Target: a putative T6SS immunity periplasmic lipoprotein from Tatumella, possibly one domain of it.

Target sequence: MIKHTLLCVPVLLTGCCGPGDRLPEIRYAQVNLSGKLPCITYAVSQGDHISAVQIASESSEGRAFFRFFTEDPPFPKKGQCLPLFEYPFKSAMSYSVYYSIYNINNPETFEVKARFTLSDQK

Starting nanobody (VHH), numbered sequentially along the chain: EVQLVESGGGLVQAGGSLGLSCSASGLTSRILIMGWYRQAPGKQREFVARIIINGSTNYADTVKGRFTISRDNAKNTVYLQMNSLKPEDTAVYYCSSHVPFGGTYWGQGTLVTVSS

Structure prediction before any mutation:
Amino acid sequence: MIKHTLLCVPVLLTGCCGPGDRLPEIRYAQVNLSGKLPCITYAVSQGDHISAVQIASESSEGRAFFRFFTEDPPFPKKGQCLPLFEYPFKSAMSYSVYYSIYNINNPETFEVKARFTLSDQK
Amino acid sequence: EVQLVESGGGLVQAGGSLGLSCSASGLTSRILIMGWYRQAPGKQREFVARIIINGSTNYADTVKGRFTISRDNAKNTVYLQMNSLKPEDTAVYYCSSHVPFGGTYWGQGTLVTVSS
Repeated sequence: MIKHTLLCVPVLLTGCCGPGDRLPEIRYAQVNLSGKLPCITYAVSQGDHISAVQIASESSEGRAFFRFFTEDPPFPKKGQCLPLFEYPFKSAMSYSVYYSIYNINNPETFEVKARFTLSDQK
Repeated sequence: EVQLVESGGGLVQAGGSLGLSCSASGLTSRILIMGWYRQAPGKQREFVARIIINGSTNYADTVKGRFTISRDNAKNTVYLQMNSLKPEDTAVYYCSSHVPFGGTYWGQGTLVTVSS
């Protein structure tokens, strides 16, 4: 009982309508697996830039991939598959892909998340 | 605890100069983008300047040539040098920090008043 009361105190920093949120919103992407590579899409807004990407396999054998875009950040285009940076996806594995999105006109940030499993018999 | 603390605001005569700074503490991740926004009474918050970790900058048209943004990556501190100040520069100035996958953080603001 007392511990829950103490956890409520840390919200002194910001409100949702003032300067930005402490935690980024997660928006779930659409994933199409019918082609050779996963096609990840989301509802792109004007001014969106990809500031970073993370790709991870849910297997201990999979390679983690991280990239921060310090120059020429990718500009996602509405209706186009998001970049996968030649990540070596393997069949019969599950992956999580996260894009950190920054919009210069409204500096709120969010994450675009995709999770999918590639079939062994494709 | 994540904190962004602005300093350097105050009252200045038109044509004068003022330097703002903002220090970010409590972050363990890289701050990719630091920036300044401002809000004048009765107006929406507007972009002033931003600087990316590699030093690349972008300015609002209304401040180009008068304001200079810089950053010290080791101290997680962003600066705004404001020269040739005008009464229309009067506003509360907010610093911001964007951490990929960690969100955007804001300071509480510092008031700049430019008297005619």

All structures and binding outcomes here are computed predictions, not measurements.

## Candidate 1

Q: Gain, loss or no change from G102R in the binder's CDR3?

A: A predicted gain. The starting nanobody cannot be placed reliably on the target, whereas the mutant can. The new arginine only grazes target R22 and P24, which hardly explains the improvement. Replacing a flexible glycine may instead restrict CDR3 to a more useful shape. G102R enters the baseline, the best design so far.

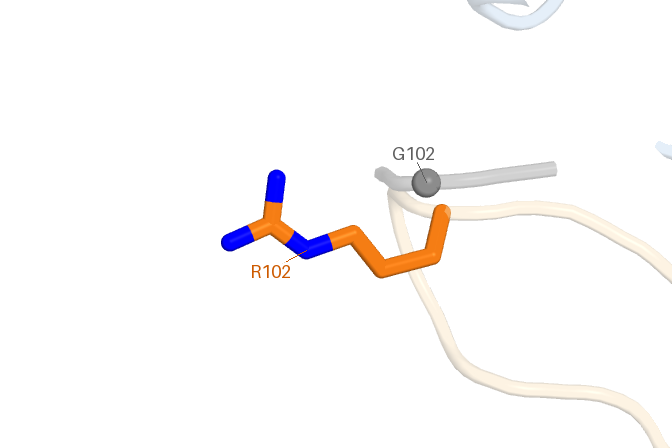
G102R, with no target residue near enough to draw; close-ups show old side chains in gray, new ones in orange and target residues in blue. Each close-up shows one of several predicted models, with close polar atoms joined by dashes; the description keeps to bonds found in a majority of the models.

## Candidate 2

Q: Is the variant with N54Y and F101L worth synthesizing if my goal is tighter binding?

A: No, it is predicted to bind worse. In the baseline, N54 in CDR2 lies against target T70 and E71 and hydrogen-bonds to the T70 backbone. F101 in CDR3 rests on target A52, V53, Q54, Y98, Y99, S100 and E111. The variant has no dependable pose. Leucine may cover that broad strand surface less well than a ring, but the mutations are not separated here. Neither is kept.

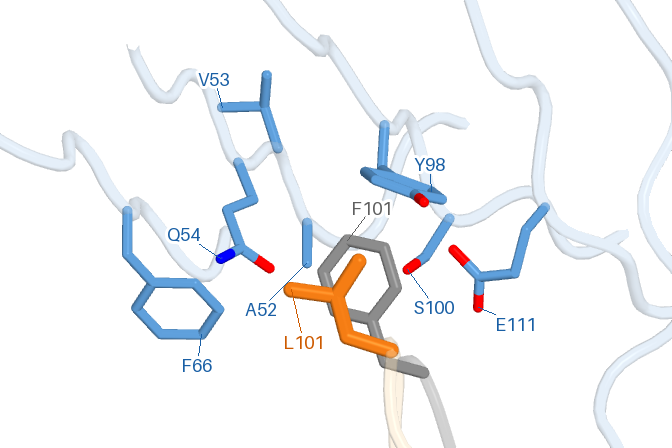
F101L among target A52, V53, Q54, F66, Y98, S100 and E111.

## Candidate 3

Q: What consequence do L32I and N54Y together have for binding?

A: Predicted binding becomes stronger. Residue 32 in CDR1 trades contact with target S51 and T70 for F68, a suitable neighbor for a hydrophobic side chain. Y54 stays against target T70 and forms a backbone-to-backbone hydrogen bond with it, while binder I52 picks up target E71. Credit belongs to the pair, and both join the baseline. Since N54Y is acceptable here, F101L becomes the likelier cause of the previous loss.

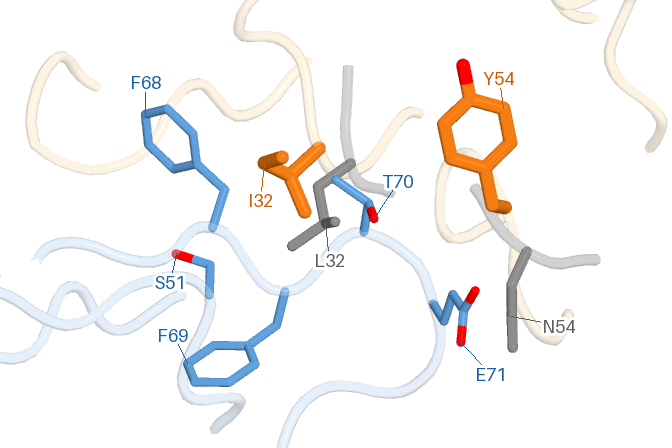
L32I and N54Y beside target S51, F68, F69, T70 and E71.

## Candidate 4

Q: Would you expect I52F with P100F to destabilize the complex?

A: Yes, the predicted destabilization is large. Baseline I52 in CDR2 touches target T70, E71 and P73, and P100 in CDR3 nestles against target S51, A52 and F68. With the two phenylalanines, no convincing binding mode emerges. Either ring could crowd its site, and removing proline also frees the loop's backbone. The baseline stands.

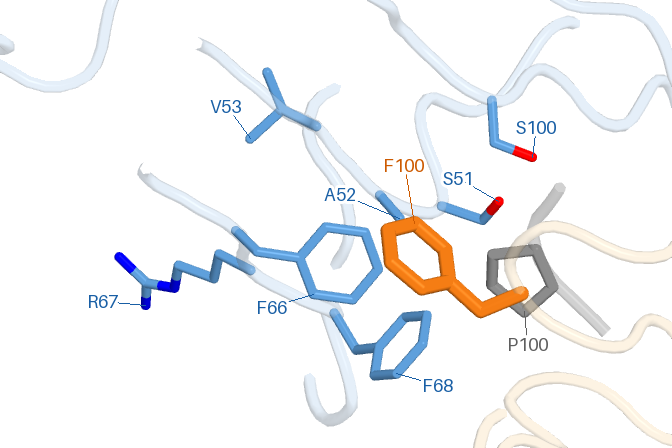
P100F, overlaid on the earlier design's pose, near target S51, A52, V53, F66, R67, F68 and S100.

## Candidate 5

Q: What is your verdict on R30K with Y105L: a help, a hindrance or neither?

A: A major hindrance in the prediction. R30 in CDR1 lies against target F68, while Y105 in CDR3 has no lasting contact with the target. The variant's placement becomes uncertain. Lysine keeps the charge but lacks arginine's flat guanidinium group, which suits an aromatic partner, and Y105 might support the loop from within the nanobody. Either could matter, and both mutations are dropped.

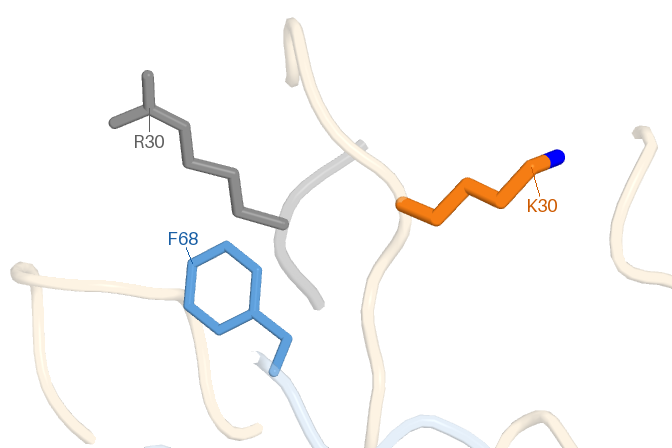
R30K near target F68, with the variant superimposed on the earlier design's pose.

## Candidate 6

Q: Gain, loss or no change from I33L plus F101L?

A: A large predicted loss. In the baseline, I33 in CDR1 contacts target Y102, and F101 spreads over target A52, V53, F66, Y98, Y99, S100 and E111, with its backbone hydrogen-bonded to S100. The variant finds no reliable fit. A second loss involving F101L suggests that the ring matters, although altered branching at position 33 could contribute. The baseline is unchanged.

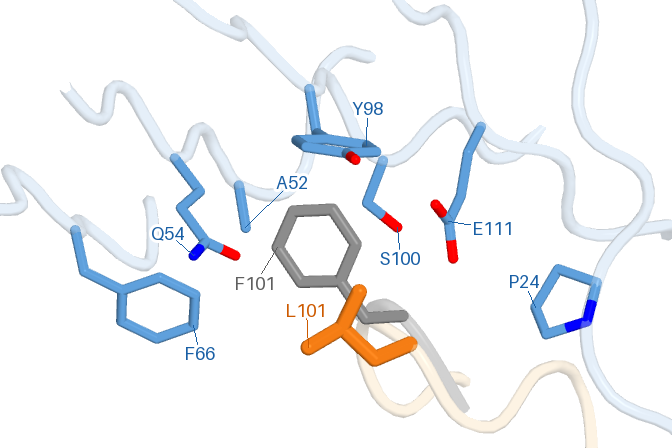
F101L, overlaid on the earlier design's pose, with target P24, A52, Q54, F66, Y98, S100 and E111.

## Candidate 7

Q: Is I52F alone worth synthesizing for tighter binding?

A: Probably not; predicted binding is about the same. F52 meets target T70, E71 and P73 just as isoleucine does, so the larger side chain finds no new partner. The hydrogen bond from binder Y37 to target Y102 disappears, as does the backbone bond between binder Y54 and target T70, without an evident net cost. This tolerance points to P100F as the main problem in candidate 4. The baseline keeps I52.

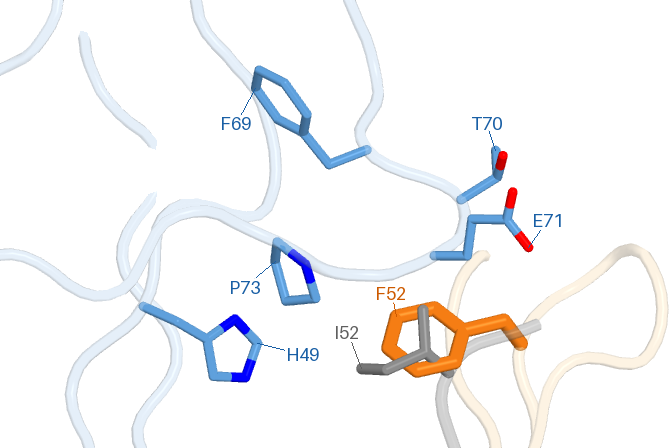
I52F beside target H49, F69, T70, E71 and P73.

## Candidate 8

Q: What does combining F101L with Y105F do to binding?

A: Predicted binding becomes much weaker. The model no longer settles on a pose, so the broad contact of F101 around target A52 and Y98 to S100 has no clear replacement. Y105F merely removes a hydroxyl from a residue with no persistent target partner. F101L has now accompanied losses with three different companions, strong though indirect evidence that leucine is inadequate there. Neither mutation is carried forward.

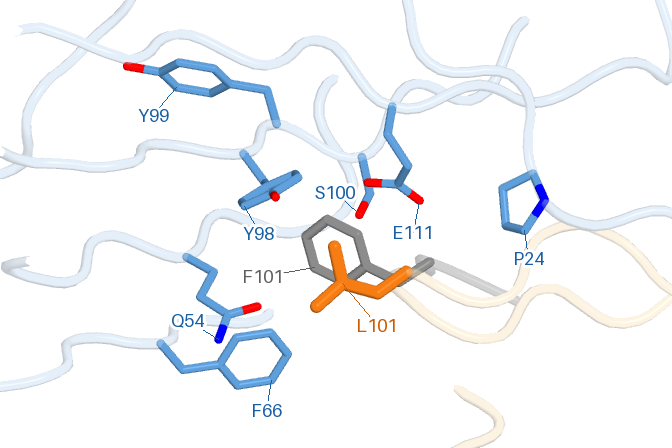
F101L with target P24, Q54, F66, Y98, Y99, S100 and E111.

## Candidate 9

Q: Would you expect P100G to destabilize the complex?

A: Yes, severely, according to the prediction. Glycine removes the ring that fits against target S51, A52 and F68, and the nanobody can no longer be docked with confidence. It also makes a constrained backbone flexible immediately before binder F101. Taken with P100F, this suggests that the site needs proline's compact shape, its rigidity or both. P100 stays.

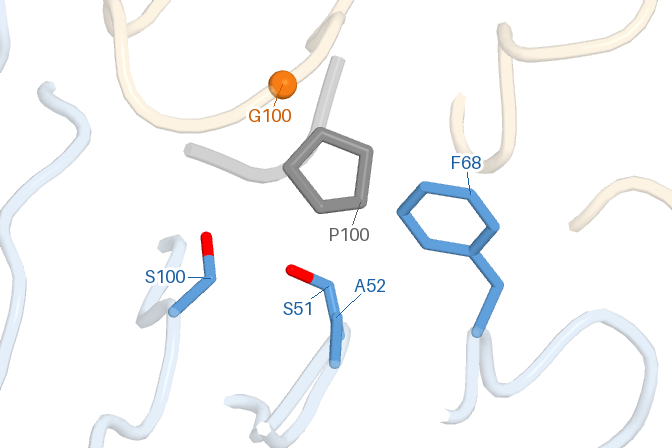
P100G, superimposed on the earlier design's pose, near target S51, A52, F68 and S100.

## Candidate 10

Q: Are F101Y and T104L together a help, a hindrance or neither?

A: A serious hindrance to predicted binding, leaving the pose unresolved. T104 in CDR3 hydrogen-bonds to target T109 in the baseline, and leucine has no hydroxyl to offer. Tyrosine at 101 keeps the ring but adds a polar group that may fit poorly in the patch around target A52, V53 and F66. The blame cannot be divided, and neither mutation is retained.

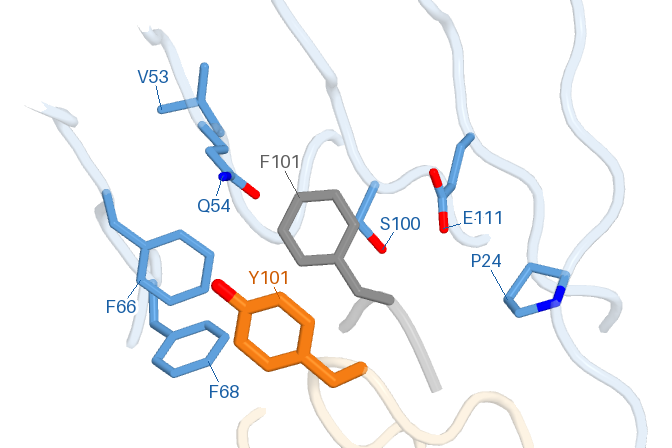
F101Y, overlaid on the earlier design's pose, among target P24, V53, Q54, F66, F68, S100 and E111.

## Candidate 11

Q: Gain, loss or no change from R50S?

A: A large computed loss. R50 in CDR2 hydrogen-bonds to target H49 and leans on target I104, and the serine variant has no trustworthy pose. Arginine offers both a long nonpolar stem and a hydrogen-bonding tip, and serine is probably too short to do either job. The baseline keeps R50.

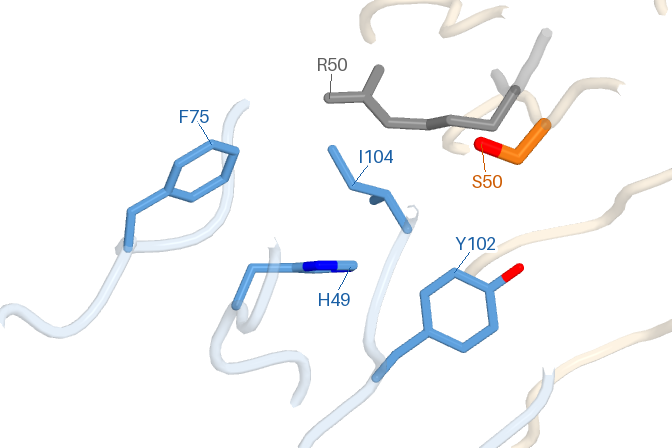
R50S near target H49, F75, Y102 and I104.

## Candidate 12

Q: Is Y54R worth synthesizing if I want tighter binding?

A: Yes, likely worth it, as predicted binding improves. R54 preserves the backbone-to-backbone hydrogen bond and the contact with target T70, and also reaches E71. Elsewhere, the backbone of binder S56 gains a hydrogen bond to target D72, and binder T104 comes against target Y102. A positive side chain plausibly suits this acidic target loop, although no salt bridge is seen. Y54R joins G102R and L32I in the baseline.

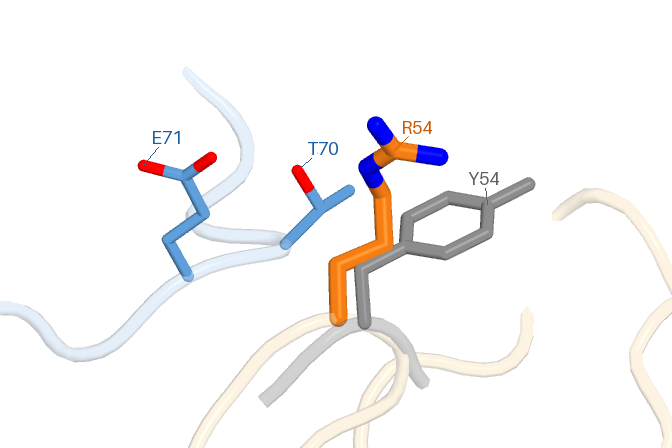
Y54R beside target T70 and E71.

## Candidate 13

Q: What consequence does S96Y have for binding?

A: Binding is predicted to weaken greatly. S96, at the base of CDR3, only brushes target Y102, and tyrosine makes no stable target contact in its place. Binder I33 loses target H49, while framework residue Y37 loses its hydrogen bond to target Y102 and its contact with I104. The bulky ring probably disturbs its neighbors, showing how a residue with little direct contact can still matter. S96 is retained.

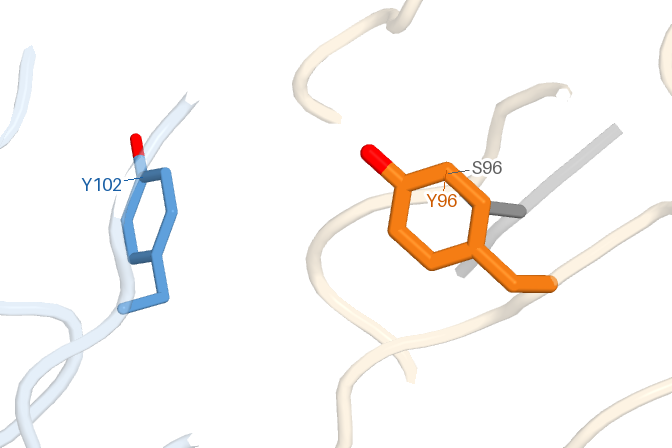
S96Y near target Y102.

## Candidate 14

Q: Would you expect I33V with T104D to destabilize the complex?

A: Yes, the model predicts strong destabilization and gives no firm placement. Baseline I33 touches target H49 and Y102. T104 also lies against target Y102 and hydrogen-bonds to the side chain and backbone of T109. Valine shortens a hydrophobic contact, while aspartate replaces a hydroxyl donor with a negative charge near target E108. Either change could be responsible, and both are discarded.

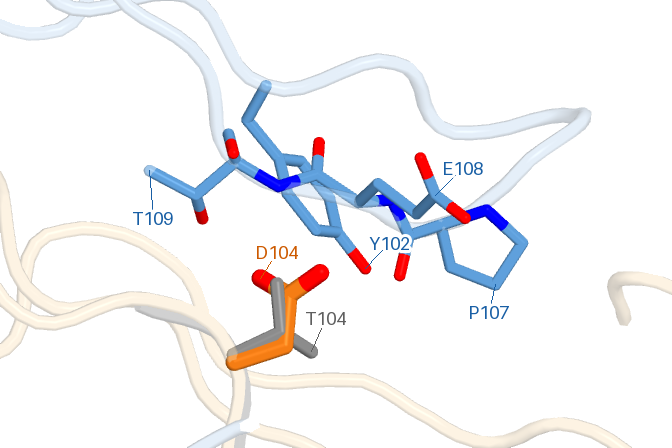
T104D, superimposed on the earlier design's pose, with target Y102, P107, E108 and T109.

## Candidate 15

Q: What is your verdict on I33F with I52L: help, hindrance or neither?

A: Neither, really; predicted binding stays about level. F33 keeps target Y102 but gives up H49, and L52 keeps target E71 while exchanging P73 for T70. Binder Y37 loses target I104, and the backbone hydrogen bonds from binder R54 and S56 to target T70 and D72 vanish. The contacts do not explain why this costs so little. The hydrophobic pair appears tolerated, but the baseline remains as it is.

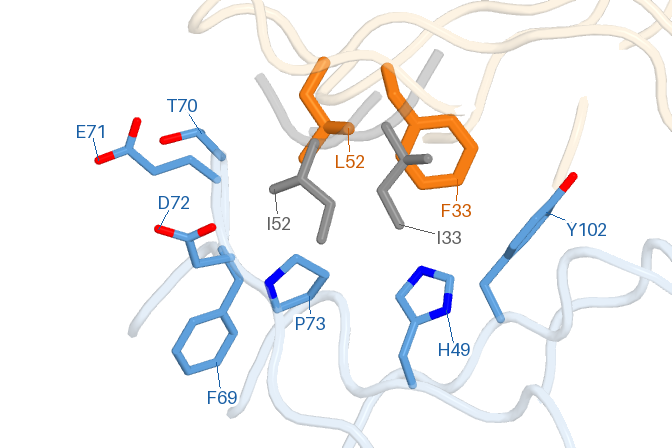
I52L and I33F with target H49, F69, T70, E71, D72, P73 and Y102.

## Candidate 16

Q: Gain, loss or no change from I32F?

A: A predicted loss. In the current baseline, I32 makes only light contact with target S51, F68, F69 and T70, and phenylalanine holds on to none of them. Binder I52 gains target T70, but Y37 loses target I104, and the hydrogen bonds from R50 to target H49 and from the S56 backbone to target D72 are lost. The ring may be too large to sit here without unsettling the surrounding interface. I32 stays.

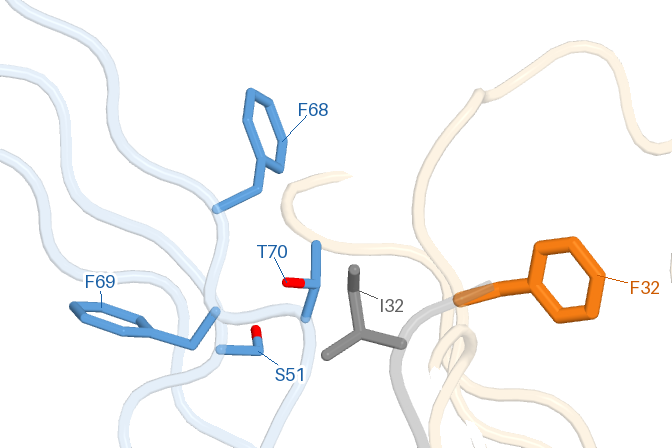
I32F near target S51, F68, F69 and T70.

## Candidate 17

Q: Is the variant with S56R and H98Y worth synthesizing for tighter binding?

A: No, it is predicted to bind worse, in a shifted pose. In CDR2, S56 hydrogen-bonds to target D72, whereas R56 contacts target I104 and bonds to N105. In CDR3, H98 hydrogen-bonds to target S51 and T109 and touches Y102; Y98 still touches T109 but bonds to target S100 instead.

New contacts appear from binder I32, F47 and R50 to target Y102, P107 and N103, respectively. However, binder I33 loses target H49, and Y37 loses its hydrogen bonds to target Y102 and the I104 backbone. The larger side chains seem to favor a poorer fit, though their separate effects are unknown. Neither is kept.

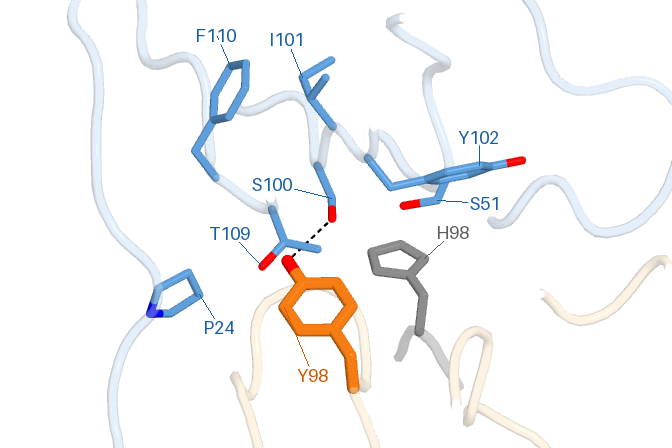
H98Y among target P24, S51, S100, I101, Y102, T109 and F110.

## The resulting design

The best design is candidate 12, which carries L32I, N54R (by way of tyrosine) and G102R. It is predicted to bind far better than the start, with a confidently modelled interface.

Final sequence: EVQLVESGGGLVQAGGSLGLSCSASGLTSRIIIMGWYRQAPGKQREFVARIIIRGSTNYADTVKGRFTISRDNAKNTVYLQMNSLKPEDTAVYYCSSHVPFRGTYWGQGTLVTVSS

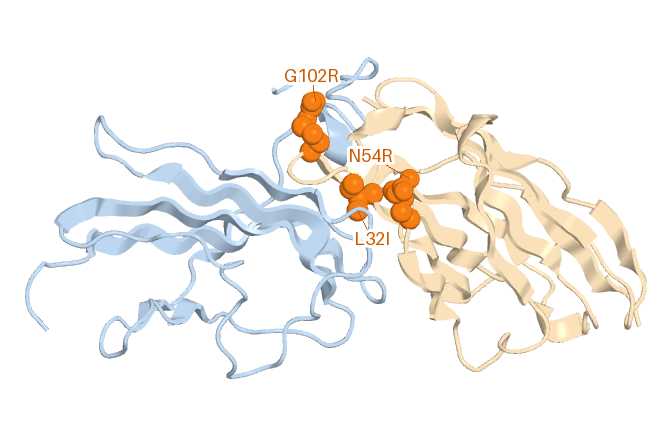
The final complex, with the target pale blue, the binder pale orange and side chains that differ from the start as orange spheres.

## What this target wants

The predictions favor a CDR3 that lies closely along the target's strands. Binder P100 supplies a compact, rigid ring against target S51, A52 and F68. F101 covers target A52, V53, Y98 to S100 and E111, while H98 and T104 provide polar side chains for target T109, with H98 also bonding to S51. The evidence for H98, F101 and T104 comes from contacts and paired mutations only. Arginine is favored over glycine at binder position 102, despite little direct contact.

In CDR2, the predictions favor the long reach of R50 toward target H49 and I104, and arginine at 54 beside target T70 and E71, with the small, polar S56 bonding to D72. Binder positions 33 and 52 accept more than one hydrophobic side chain, although no replacement improves predicted binding. The framework contributes aromatic residues, left unmutated throughout: Y37, F47 and W106 collectively meet target Y102, I104 and P107.

The predictions argue against replacing binder P100, shortening R50 to serine, or putting aromatic bulk at 32 or 96. With less certainty, they also disfavor leucine or tyrosine at 101, removing the hydroxyl at 104, and the pairs R30K with Y105L and S56R with H98Y.